Designing a minibinder against Mycoplasma RbfA

The surface this binder covers combines the exposed edge of a β-sheet, helices on either side of it, and a mixture of hydrophobic and charged side chains. It belongs to the 30S ribosome-binding factor RbfA from an unclassified Mycoplasma. Every structure and outcome here is computed, and none is measured in an assay.

Target sequence: MRIKMPLSVNHKRKESLYFQALARILHEQTKGPLLRKITLTGAKLSGDASHLELHYTTLSQKIKTEQALQKAVPFLRSRLAREVNPRLVPQLVFKFDTSLERGIKIDAILENLRKK

Starting binder, 83 residues: SELERIIREALKTVREDERFKDLPARIEGNTITFLGVSIRLEERNGAIAIIFVKSGVVMFPGDPDAAVDTFTRIIKRIVRRLQ

Predicted starting complex, target first:
């Protein structure tokens, strides 16, 4: 019997919950023109749930968009705390999604389709 | 619907590229299917979700323009990987 397991189902559910909550907060509760043009492409919650990595792409103005996101972090954390009420509010780290641009994320999605 | 418009606009944009002008695709409601891949758009609380049907992967564009742009990029990359 294999003893080592991937991240728990509860961890994955928490990750998805945070991802969906932040998508709602970012798109419904921020009004900046740069932030409206973002697509959130994925999230990765650290094993101890202290950090939430949010992957994104944008139509244009990558540097200005990154700056707008960084300025929004305290607001986003505050709203996440209120909407999800977690025991630990994760630090938010926004990373531009180079895996989507390079096709790595698409390859992973397609590999899952081929297996089934 | 607005979601259906986004799908059709993205497909039109894809087909304007010579490499993809003849891409066979089927649109059924808010779902597009091409090359055995199905992707669905949903709207919840004013937010647009792009959902890869079988894998369950989800992406969240901020508005319809971002949705068209992201969807166009996704379709083109999938076609390149499968052809």
């Amino acid at each position: 019997m294999r003893i080592k397991m991937p991240l728990s189902v509860n961890h994955k559910r928490k990750e998805s919950l945070y991802f969906q909550a932040l998508a709602r907060i970012l798109h419904e509760q921020t009004k900046g023109p740069l932030l409206r043009k973002i697509t959130l492409t994925g999230a990765k919650l650290s094993g101890d749930a202290s950090h939430l990595e949010l992957h994104y792409t944008t139509l244009s103005q990558k540097i200005k968009t990154e700056q707008a996101l960084q300025k929004a972090v305290p607001f986003l954390r505050s709203r996440l705390a209120r909407e999800v009420n977690p025991r630990l509010v994760p630090q938010l780290v926004f990373k531009f999604d180079t895996s989507l641009e390079r096709g790595i994320k698409i390859d992973a999605i397609l590999e899952n389709l081929r297996k089934k | 619907s607005e979601l259906e418009r986004i799908i059709r606009e993205a497909l039109k944009t894809v087909r304007e590229d010579e490499r993809f002008k003849d891409l066979p695709a089927r649109i059924e409601g808010n779902t597009i299917t091409f090359l055995g891949v199905s992707i669905r758009l949903e709207e919840r609380n004013g937010a647009i979700a792009i959902i890869f049907v079988k894998s369950g992967v989800v992406m969240f564009p901020g508005d319809p323009d971002a949705a068209v742009d992201t969807f166009t990029r996704i379709i083109k990359r999938i076609v390149r990987r499968l052809q």

In the starting model, the binder's fifth strand and the loop after it form backbone hydrogen bonds with the target's Arg36, Ile38 and Leu40. The binder's second helix reaches across to the target's C-terminal helix. All changes are made in the binder, and each variant is built on and compared with the baseline, the best design so far.

1. Does predicted binding get better or worse with Phe60→Met and Thr70→Asn? Result: Much worse, most likely. In the binder's fifth strand, Phe60 rests on target Phe19, Gln20 and Ala23 and pairs its backbone with Leu40, while helical Thr70 hydrogen-bonds to target Thr39. The variant shifts position, leaving Met60 grazing target Arg102 and Asn70 hydrogen-bonded to it. Losing either original attachment could explain the slip.

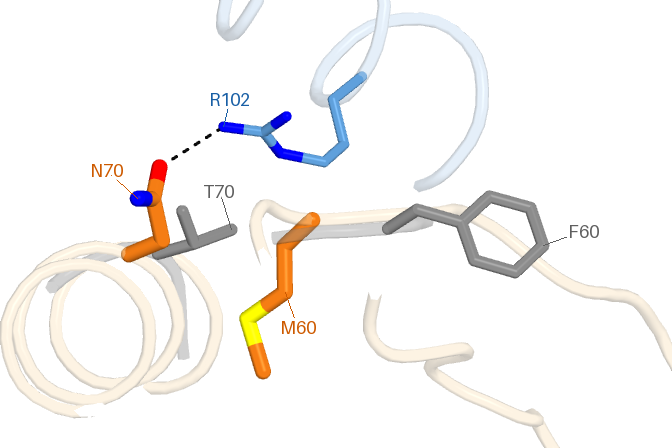
Phe60→Met and Thr70→Asn near target Arg102, with the old binder laid onto the new pose, old side chains in gray, new ones in orange and target residues in blue. Throughout, dashed lines are the polar contacts of just the one model drawn; the description keeps to bonds found in a majority of the models.

2. Is the variant with Val37→Phe, Lys54→Tyr and Thr70→Gln expected to keep, gain or lose binding? Result: Likely to lose a great deal. In the baseline, the binder's strand residue Val37 and loop residue Lys54 both touch target Leu113. The variant has no reliable placement on the target. Two aromatic rings might crowd Leu113, or the longer Gln70 might miss target Thr39, but the causes cannot be separated.

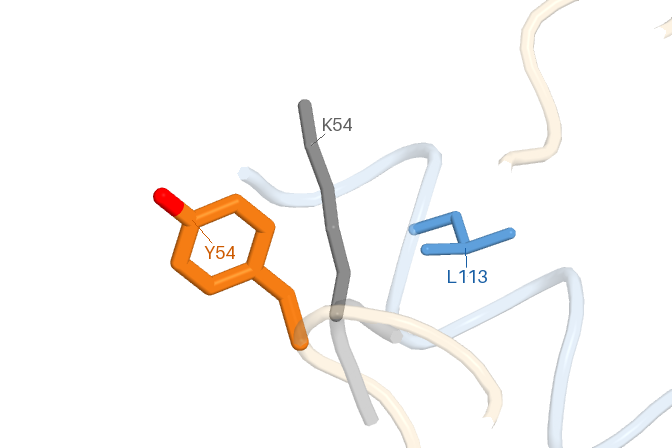
Lys54→Tyr beside target Leu113, with the variant laid onto the earlier design's pose.

3. Is the design a worse binder after Phe20→Tyr, Gly62→Gln and Asp69→Tyr? Result: Yes, it is predicted to bind far worse. Of the binder's loop residues, Phe20 has no lasting target contact, whereas Gly62 pairs its backbone with target Ile38. Asp69, in the second helix, lies against target Leu59. No dependable complex emerges, so there are no new contacts to show which change does the damage.

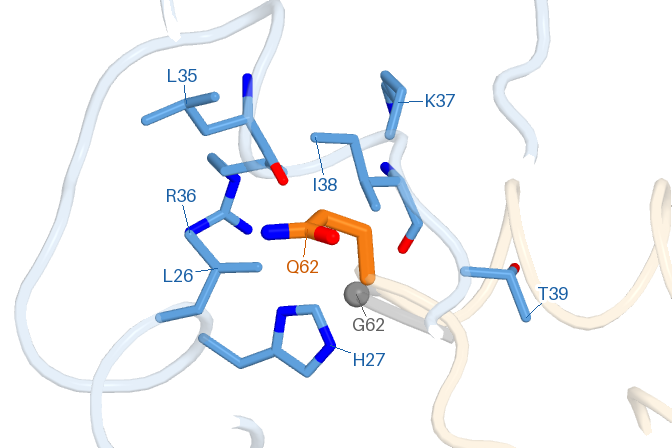
Gly62→Gln near target Leu26, His27 and Leu35 to Thr39, with the variant laid onto the earlier design's pose.

4. Do Phe60→Leu and Arg77→Gln give the target a stronger partner? Result: No, a much weaker one is predicted. In the binder's second helix, Arg77 hydrogen-bonds to the backbone of target Leu100 and Glu101 and leans on Ile106. Glutamine is shorter and uncharged, and leucine lacks the flat ring that Phe60 lays beside target Phe19. Either loss may matter, but the variant's position is too uncertain to tell.

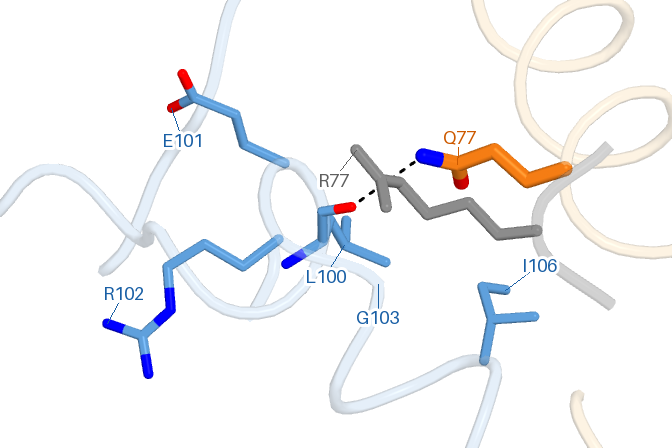
Arg77→Gln near target Leu100 to Gly103 and Ile106.

5. Should the pair Pro61→Gly and Leu82→Asn be avoided? Result: Yes, predicted binding drops sharply. Pro61, in the binder's fifth strand, sits against target Thr39, while Gly61 only brushes His27, Ile38 and Thr39. At the end of the second helix, Asn82 loses the contact that Leu82 makes with target Leu110. A floppier strand and a polar group in place of a hydrophobic one are both plausible costs.

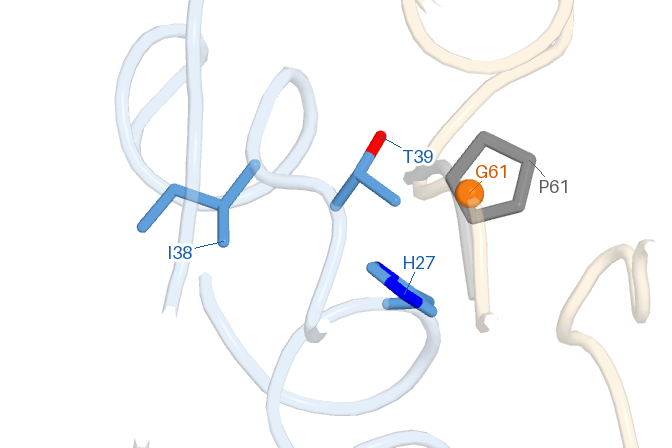
Pro61→Gly near target His27, Ile38 and Thr39.

6. Does predicted binding get better or worse with Pro61→Ala alone? Result: Better, most likely. Ala61 keeps the contact with target Thr39. Nearby, the backbone of binder Gly46 gains a hydrogen bond to target Glu28, and binder Ala47 settles against target His27, although binder Arg77 loses its bond to the backbone of target Glu101. Alanine may let the strand relax from proline's constraint while still offering a methyl group for packing. This variant becomes the baseline.

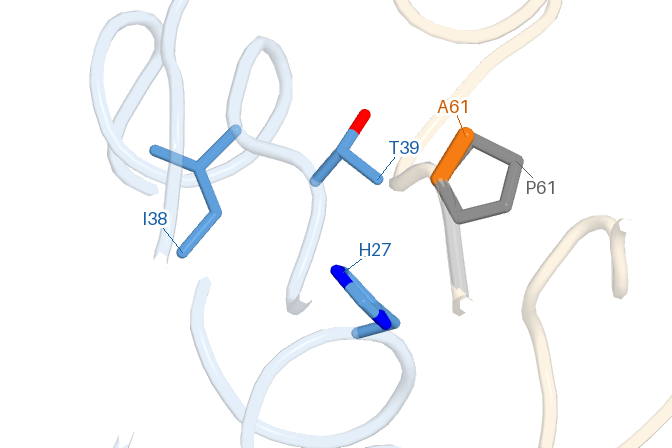
Pro61→Ala near target His27, Ile38 and Thr39.

7. Is the variant with Gly46→Pro, Phe60→Tyr and Asp65→Glu expected to keep, gain or lose binding? Result: Likely to lose heavily. No trustworthy arrangement of the two proteins is found. Proline stiffens the binder loop that bonds to target Glu28, tyrosine adds a hydroxyl beside target Phe19 and Ala23, and glutamate lengthens the helical side chain that forms a salt bridge with target Lys37. None can be singled out.

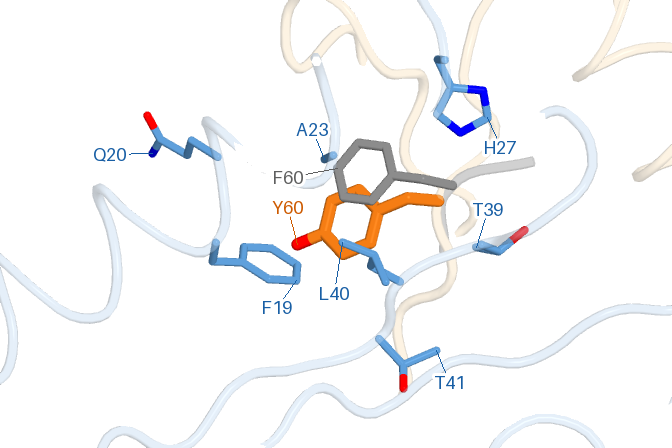
Phe60→Tyr near target Phe19, Gln20, Ala23, His27 and Thr39 to Thr41.

8. Is the design a worse binder after Asn45→Gly and Arg81→Ser? Result: Yes, it is expected to bind much worse. The binder's loop residue Asn45 lies against target Gln20 and Arg24, whereas Gly45 scarcely reaches Glu28. In the second helix, Arg81 forms a salt bridge with target Asp107 and covers Leu110, but Ser81 holds no lasting contact. Shortening both side chains probably loosens the interface at opposite ends.

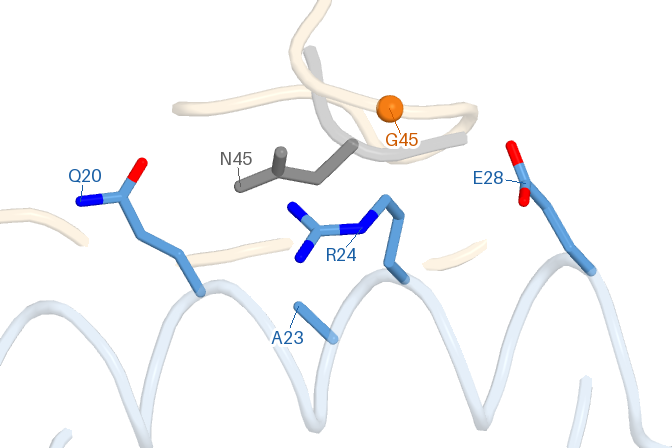
Asn45→Gly near target Gln20, Ala23, Arg24 and Glu28.

9. Does Gly62→Gln on its own give the target a stronger partner? Result: No, the prediction is a far weaker one. Binder Gly62 pairs with the backbone of target Ile38, but with Gln62 the complex cannot be modelled with confidence. This change is enough to upset the present baseline. Perhaps the loop, with its current neighbours, relies on glycine's flexibility, though no contacts confirm that.

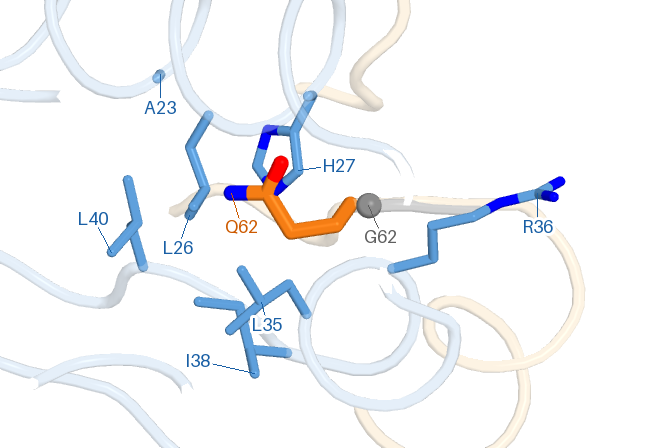
Gly62→Gln near target Leu26, His27, Arg36 and Ile38, with the variant laid onto the earlier design's pose.

10. Should the pair Met59→Phe and Gly62→Gln be avoided? Result: Yes, computed binding falls steeply. Met59, in the binder's fifth strand, rests on target Thr41, but the variant has no credible placement in which to inspect the new ring. Since Gln62 alone causes a similar loss, this says little about Phe59 except that it does not make up for it.

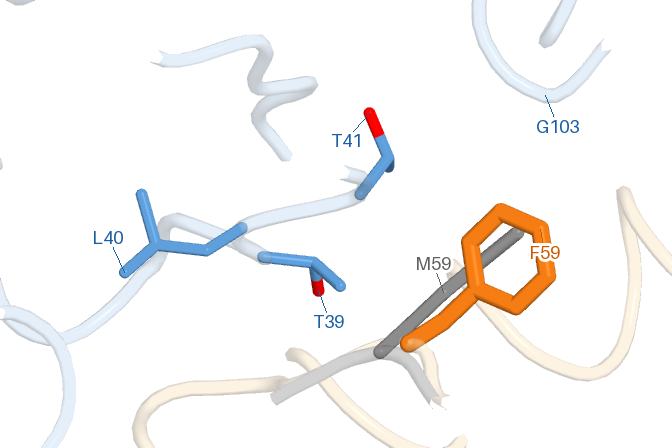
Met59→Phe near target Thr39 to Thr41 and Gly103, with the variant laid onto the earlier design's pose.

11. Does predicted binding get better or worse with Asn45→His, Asp69→Phe and Arg77→Gln? Result: Far worse, most likely. The binder adopts a different orientation. His45 leaves target Gln20 and Arg24 and just skims Ser16, and Phe69 meets target His27 instead of Leu59. Gln77 abandons target Ile106 for Thr57, Leu59 and Leu100. These contacts belong to a rearranged complex, so they reveal little about each side chain in the original one.

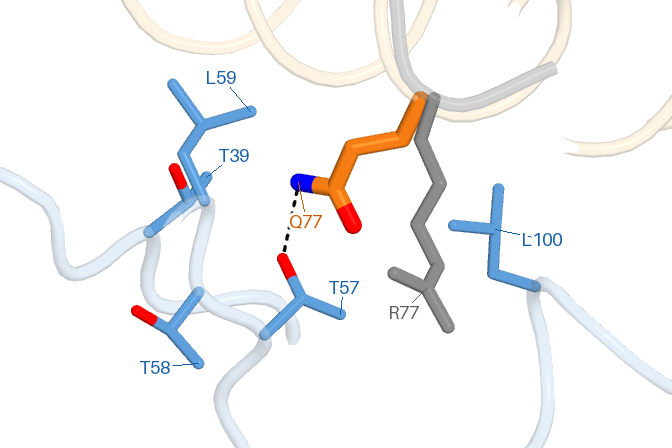
Arg77→Gln near target Thr39, Thr57 to Leu59 and Leu100, with the old binder laid onto the new pose.

12. Is the Ala47→Val variant expected to keep, gain or lose binding? Result: Likely to lose binding. In the binder's fourth strand, Ala47 touches target His27, and Val47 reaches Ala23 as well. The backbone of binder Gly46 trades its bond with target Glu28 for one with His27, to which binder Gly62 also bonds. The added contacts do not account for the decline. The branched side chain may simply fit less comfortably against this helix.

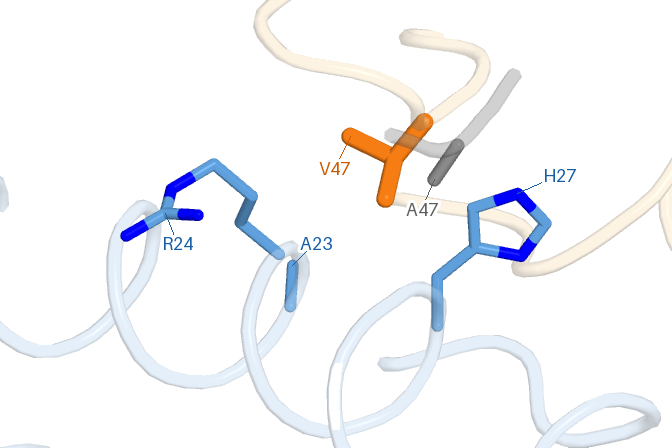
Ala47→Val near target Ala23, Arg24 and His27.

13. Is the design a worse binder after Asn45→Trp, Met59→Phe and Asp69→Phe? Result: No, it is predicted to bind better. Trp45 spreads over target Ala23, Arg24 and Glu28. Phe59 keeps target Thr41 and adds Leu100 and Lys105, while Phe69 covers target Thr58 as well as Leu59. Binder Arg73 also gains a salt bridge with target Glu101. The rings probably bury more surface, though the credit belongs to the set. All three are carried into the new baseline.

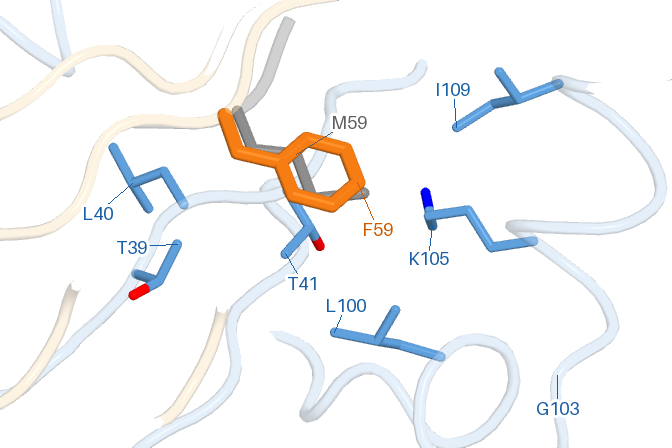
Met59→Phe near target Thr41, Leu100, Lys105 and Ile109.

14. Do Asp65→Glu and Phe69→Asp give the target a stronger partner? Result: No, an equivalent one is expected. Glu65 preserves the salt bridge with target Lys37 and also reaches Leu59. Asp69 stays on target Leu59 but gives up Thr58, and binder Arg73 loses its bridge to target Glu101. The ring at position 69 seems dispensable, at least alongside Glu65. The baseline stays as it is.

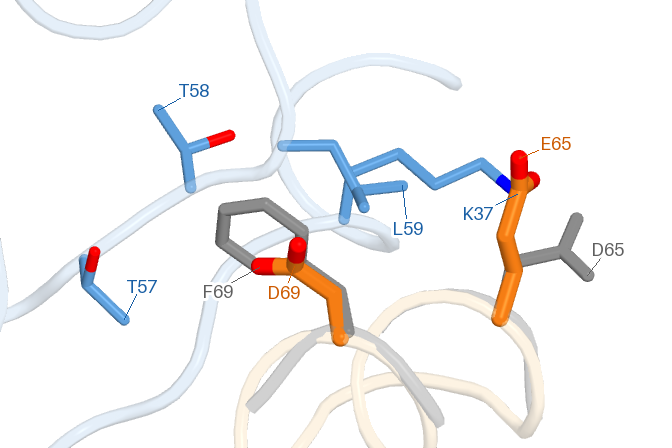
Phe69→Asp and Asp65→Glu near target Lys37 and Thr57 to Leu59.

15. Should the pair Ala47→Val and Gly62→Gln be avoided? Result: Yes, modelled binding drops a long way. Val47 leaves target His27 and makes only glancing contact with Phe19. Gln62 loses the backbone pairing with target Ile38 and merely brushes Ala23, Thr39 and Leu40. Binder Trp45 also comes away from target Ala23 and Glu28. Each change is unfavorable alone on the previous baseline, so both may contribute.

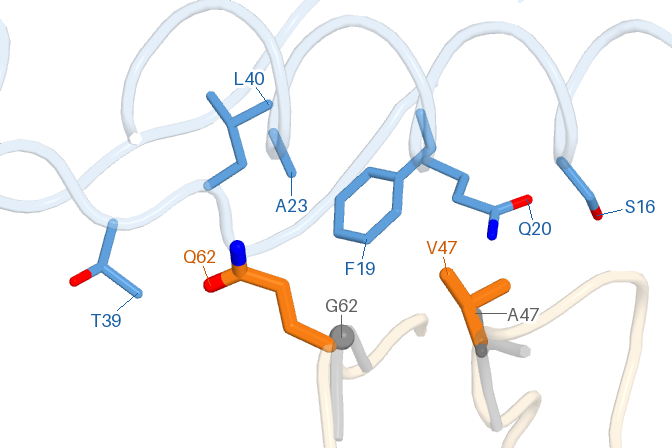
Gly62→Gln and Ala47→Val near target Phe19, Ala23, Thr39 and Leu40, with the old binder laid onto the new pose.

16. Does predicted binding get better or worse with Ile78→Val? Result: Most likely neither. Ile78, in the binder's second helix, nestles against target Ile106 and Leu110, while the smaller Val78 touches Ile104 instead. Some other contacts fade, including that of binder Val57 with target Ile109. Valine may suffice because it still offers a hydrophobic group to a hydrophobic helix face. The baseline keeps Ile78.

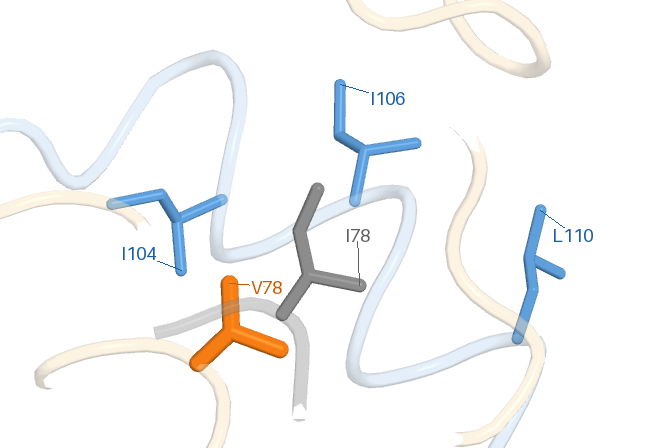
Ile78→Val near target Ile104, Ile106 and Leu110.

17. Is the variant with Gly62→Gln, Phe69→Asp and Ile78→Val expected to keep, gain or lose binding? Result: Likely to lose much of it. Without a reliable complex, the baseline's contacts with target Ile38, Leu59 and Leu110 cannot be followed. Asp69 and Val78 each appear in a neutral variant, which makes Gln62 the main suspect, although their combined effect could also matter.

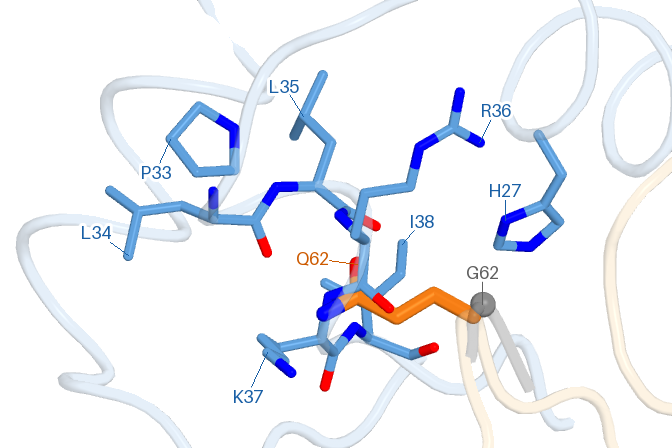
Gly62→Gln near target His27 and Pro33 to Ile38, with the variant laid onto the earlier design's pose.

18. Is the design a worse binder after Gly62→Gln and Asp63→Ser? Result: No, it is predicted to bind better. Gln62 retains the backbone pairing with target Ile38, fits against Leu26, His27, Arg36 and Ile38, and hydrogen-bonds to both the side chain and backbone of His27. Its loop neighbour Ser63 bonds to the backbone of target Arg36, as Asp63 does, but the salt bridges from binder positions 63 and 65 to target Lys37 disappear.

Every variant pairing Gln62 with Asp63 fares badly, so serine may free the loop to seat the glutamine. Ser63 is not tested alone, leaving its own share unknown. Both changes enter the baseline.

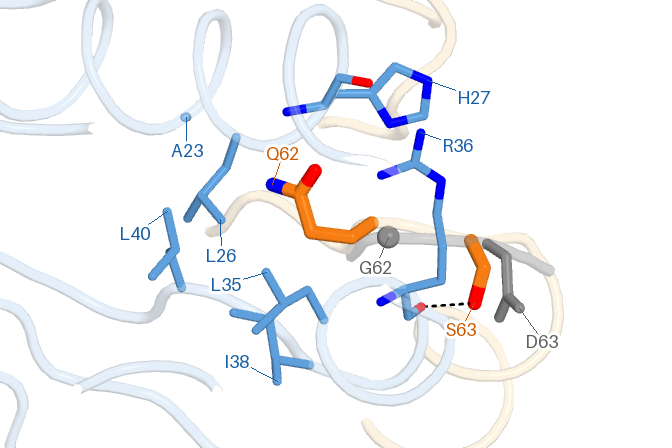
Gly62→Gln and Asp63→Ser near target Leu26, His27, Arg36 and Ile38.

19. Do Trp45→Asn, Phe60→Tyr and Arg77→Gln give the target a stronger partner? Result: No, the prediction is an equivalent one. Asn45 touches only target Arg24, while Tyr60 keeps target Phe19, Ala23 and the backbone pairing with Leu40. Gln77 stays on target Ile106 and exchanges a salt bridge with Asp107 for a bond to the Leu100 backbone. Tyr60 and Gln77 are thus tolerated here, so their earlier poor showings may reflect accompanying changes or a less secure baseline. The baseline is unchanged.

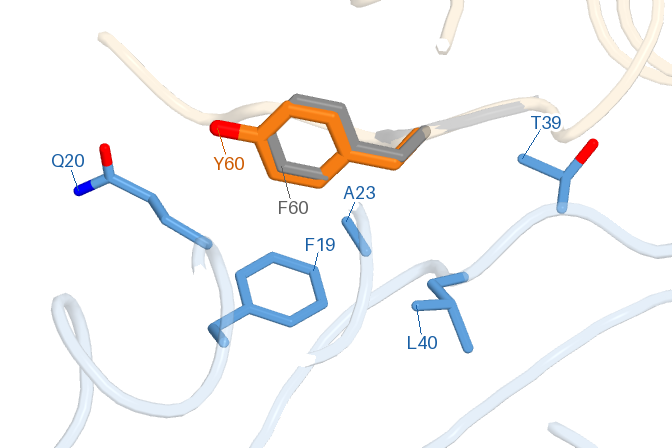
Phe60→Tyr near target Phe19, Gln20, Ala23, Thr39 and Leu40.

The best design overall is variant 18, which is predicted to bind far better than the start and has a confidently modelled interface. It carries Asn45→Trp, Met59→Phe, Pro61→Ala, Gly62→Gln, Asp63→Ser and Asp69→Phe.

Final binder: SELERIIREALKTVREDERFKDLPARIEGNTITFLGVSIRLEERWGAIAIIFVKSGVVFFAQSPDAAVFTFTRIIKRIVRRLQ

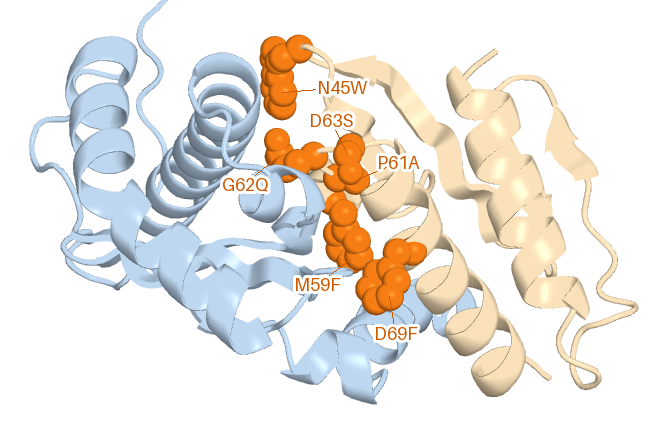
The whole final complex, with the target in pale blue, the binder in pale orange and side chains that differ from the start as orange spheres.

What does this target want from a binder? At the centre, the predictions favor backbone pairing with target Ile38 and Leu40. Around it, they favor an aromatic ring at binder position 60 beside target Phe19 and Ala23, and Ala61 and Thr70 against target Thr39. Gln62 suits the site between target His27 and Ile38 when Ser63 accompanies it, and a small Ala47 suits the surface by His27.

Along the target's C-terminal helix, the models favor hydrophobic side chains at binder positions 52, 57, 74, 78 and 82 facing Ile106, Ile109 and Leu110, with Arg81 pairing with target Asp107. Most of these are not tested individually. Aromatic residues at binder positions 45, 59 and 69 help as a group, though those at 45 and 69 can be given up in some combinations, as can the salt bridges to target Lys37.

The predictions argue against Val47 and against Gln62 next to Asp63. Less firmly, because the evidence comes from combined changes, they also argue against losing the ring at binder position 60, replacing Thr70, or putting short polar side chains at 81 and 82.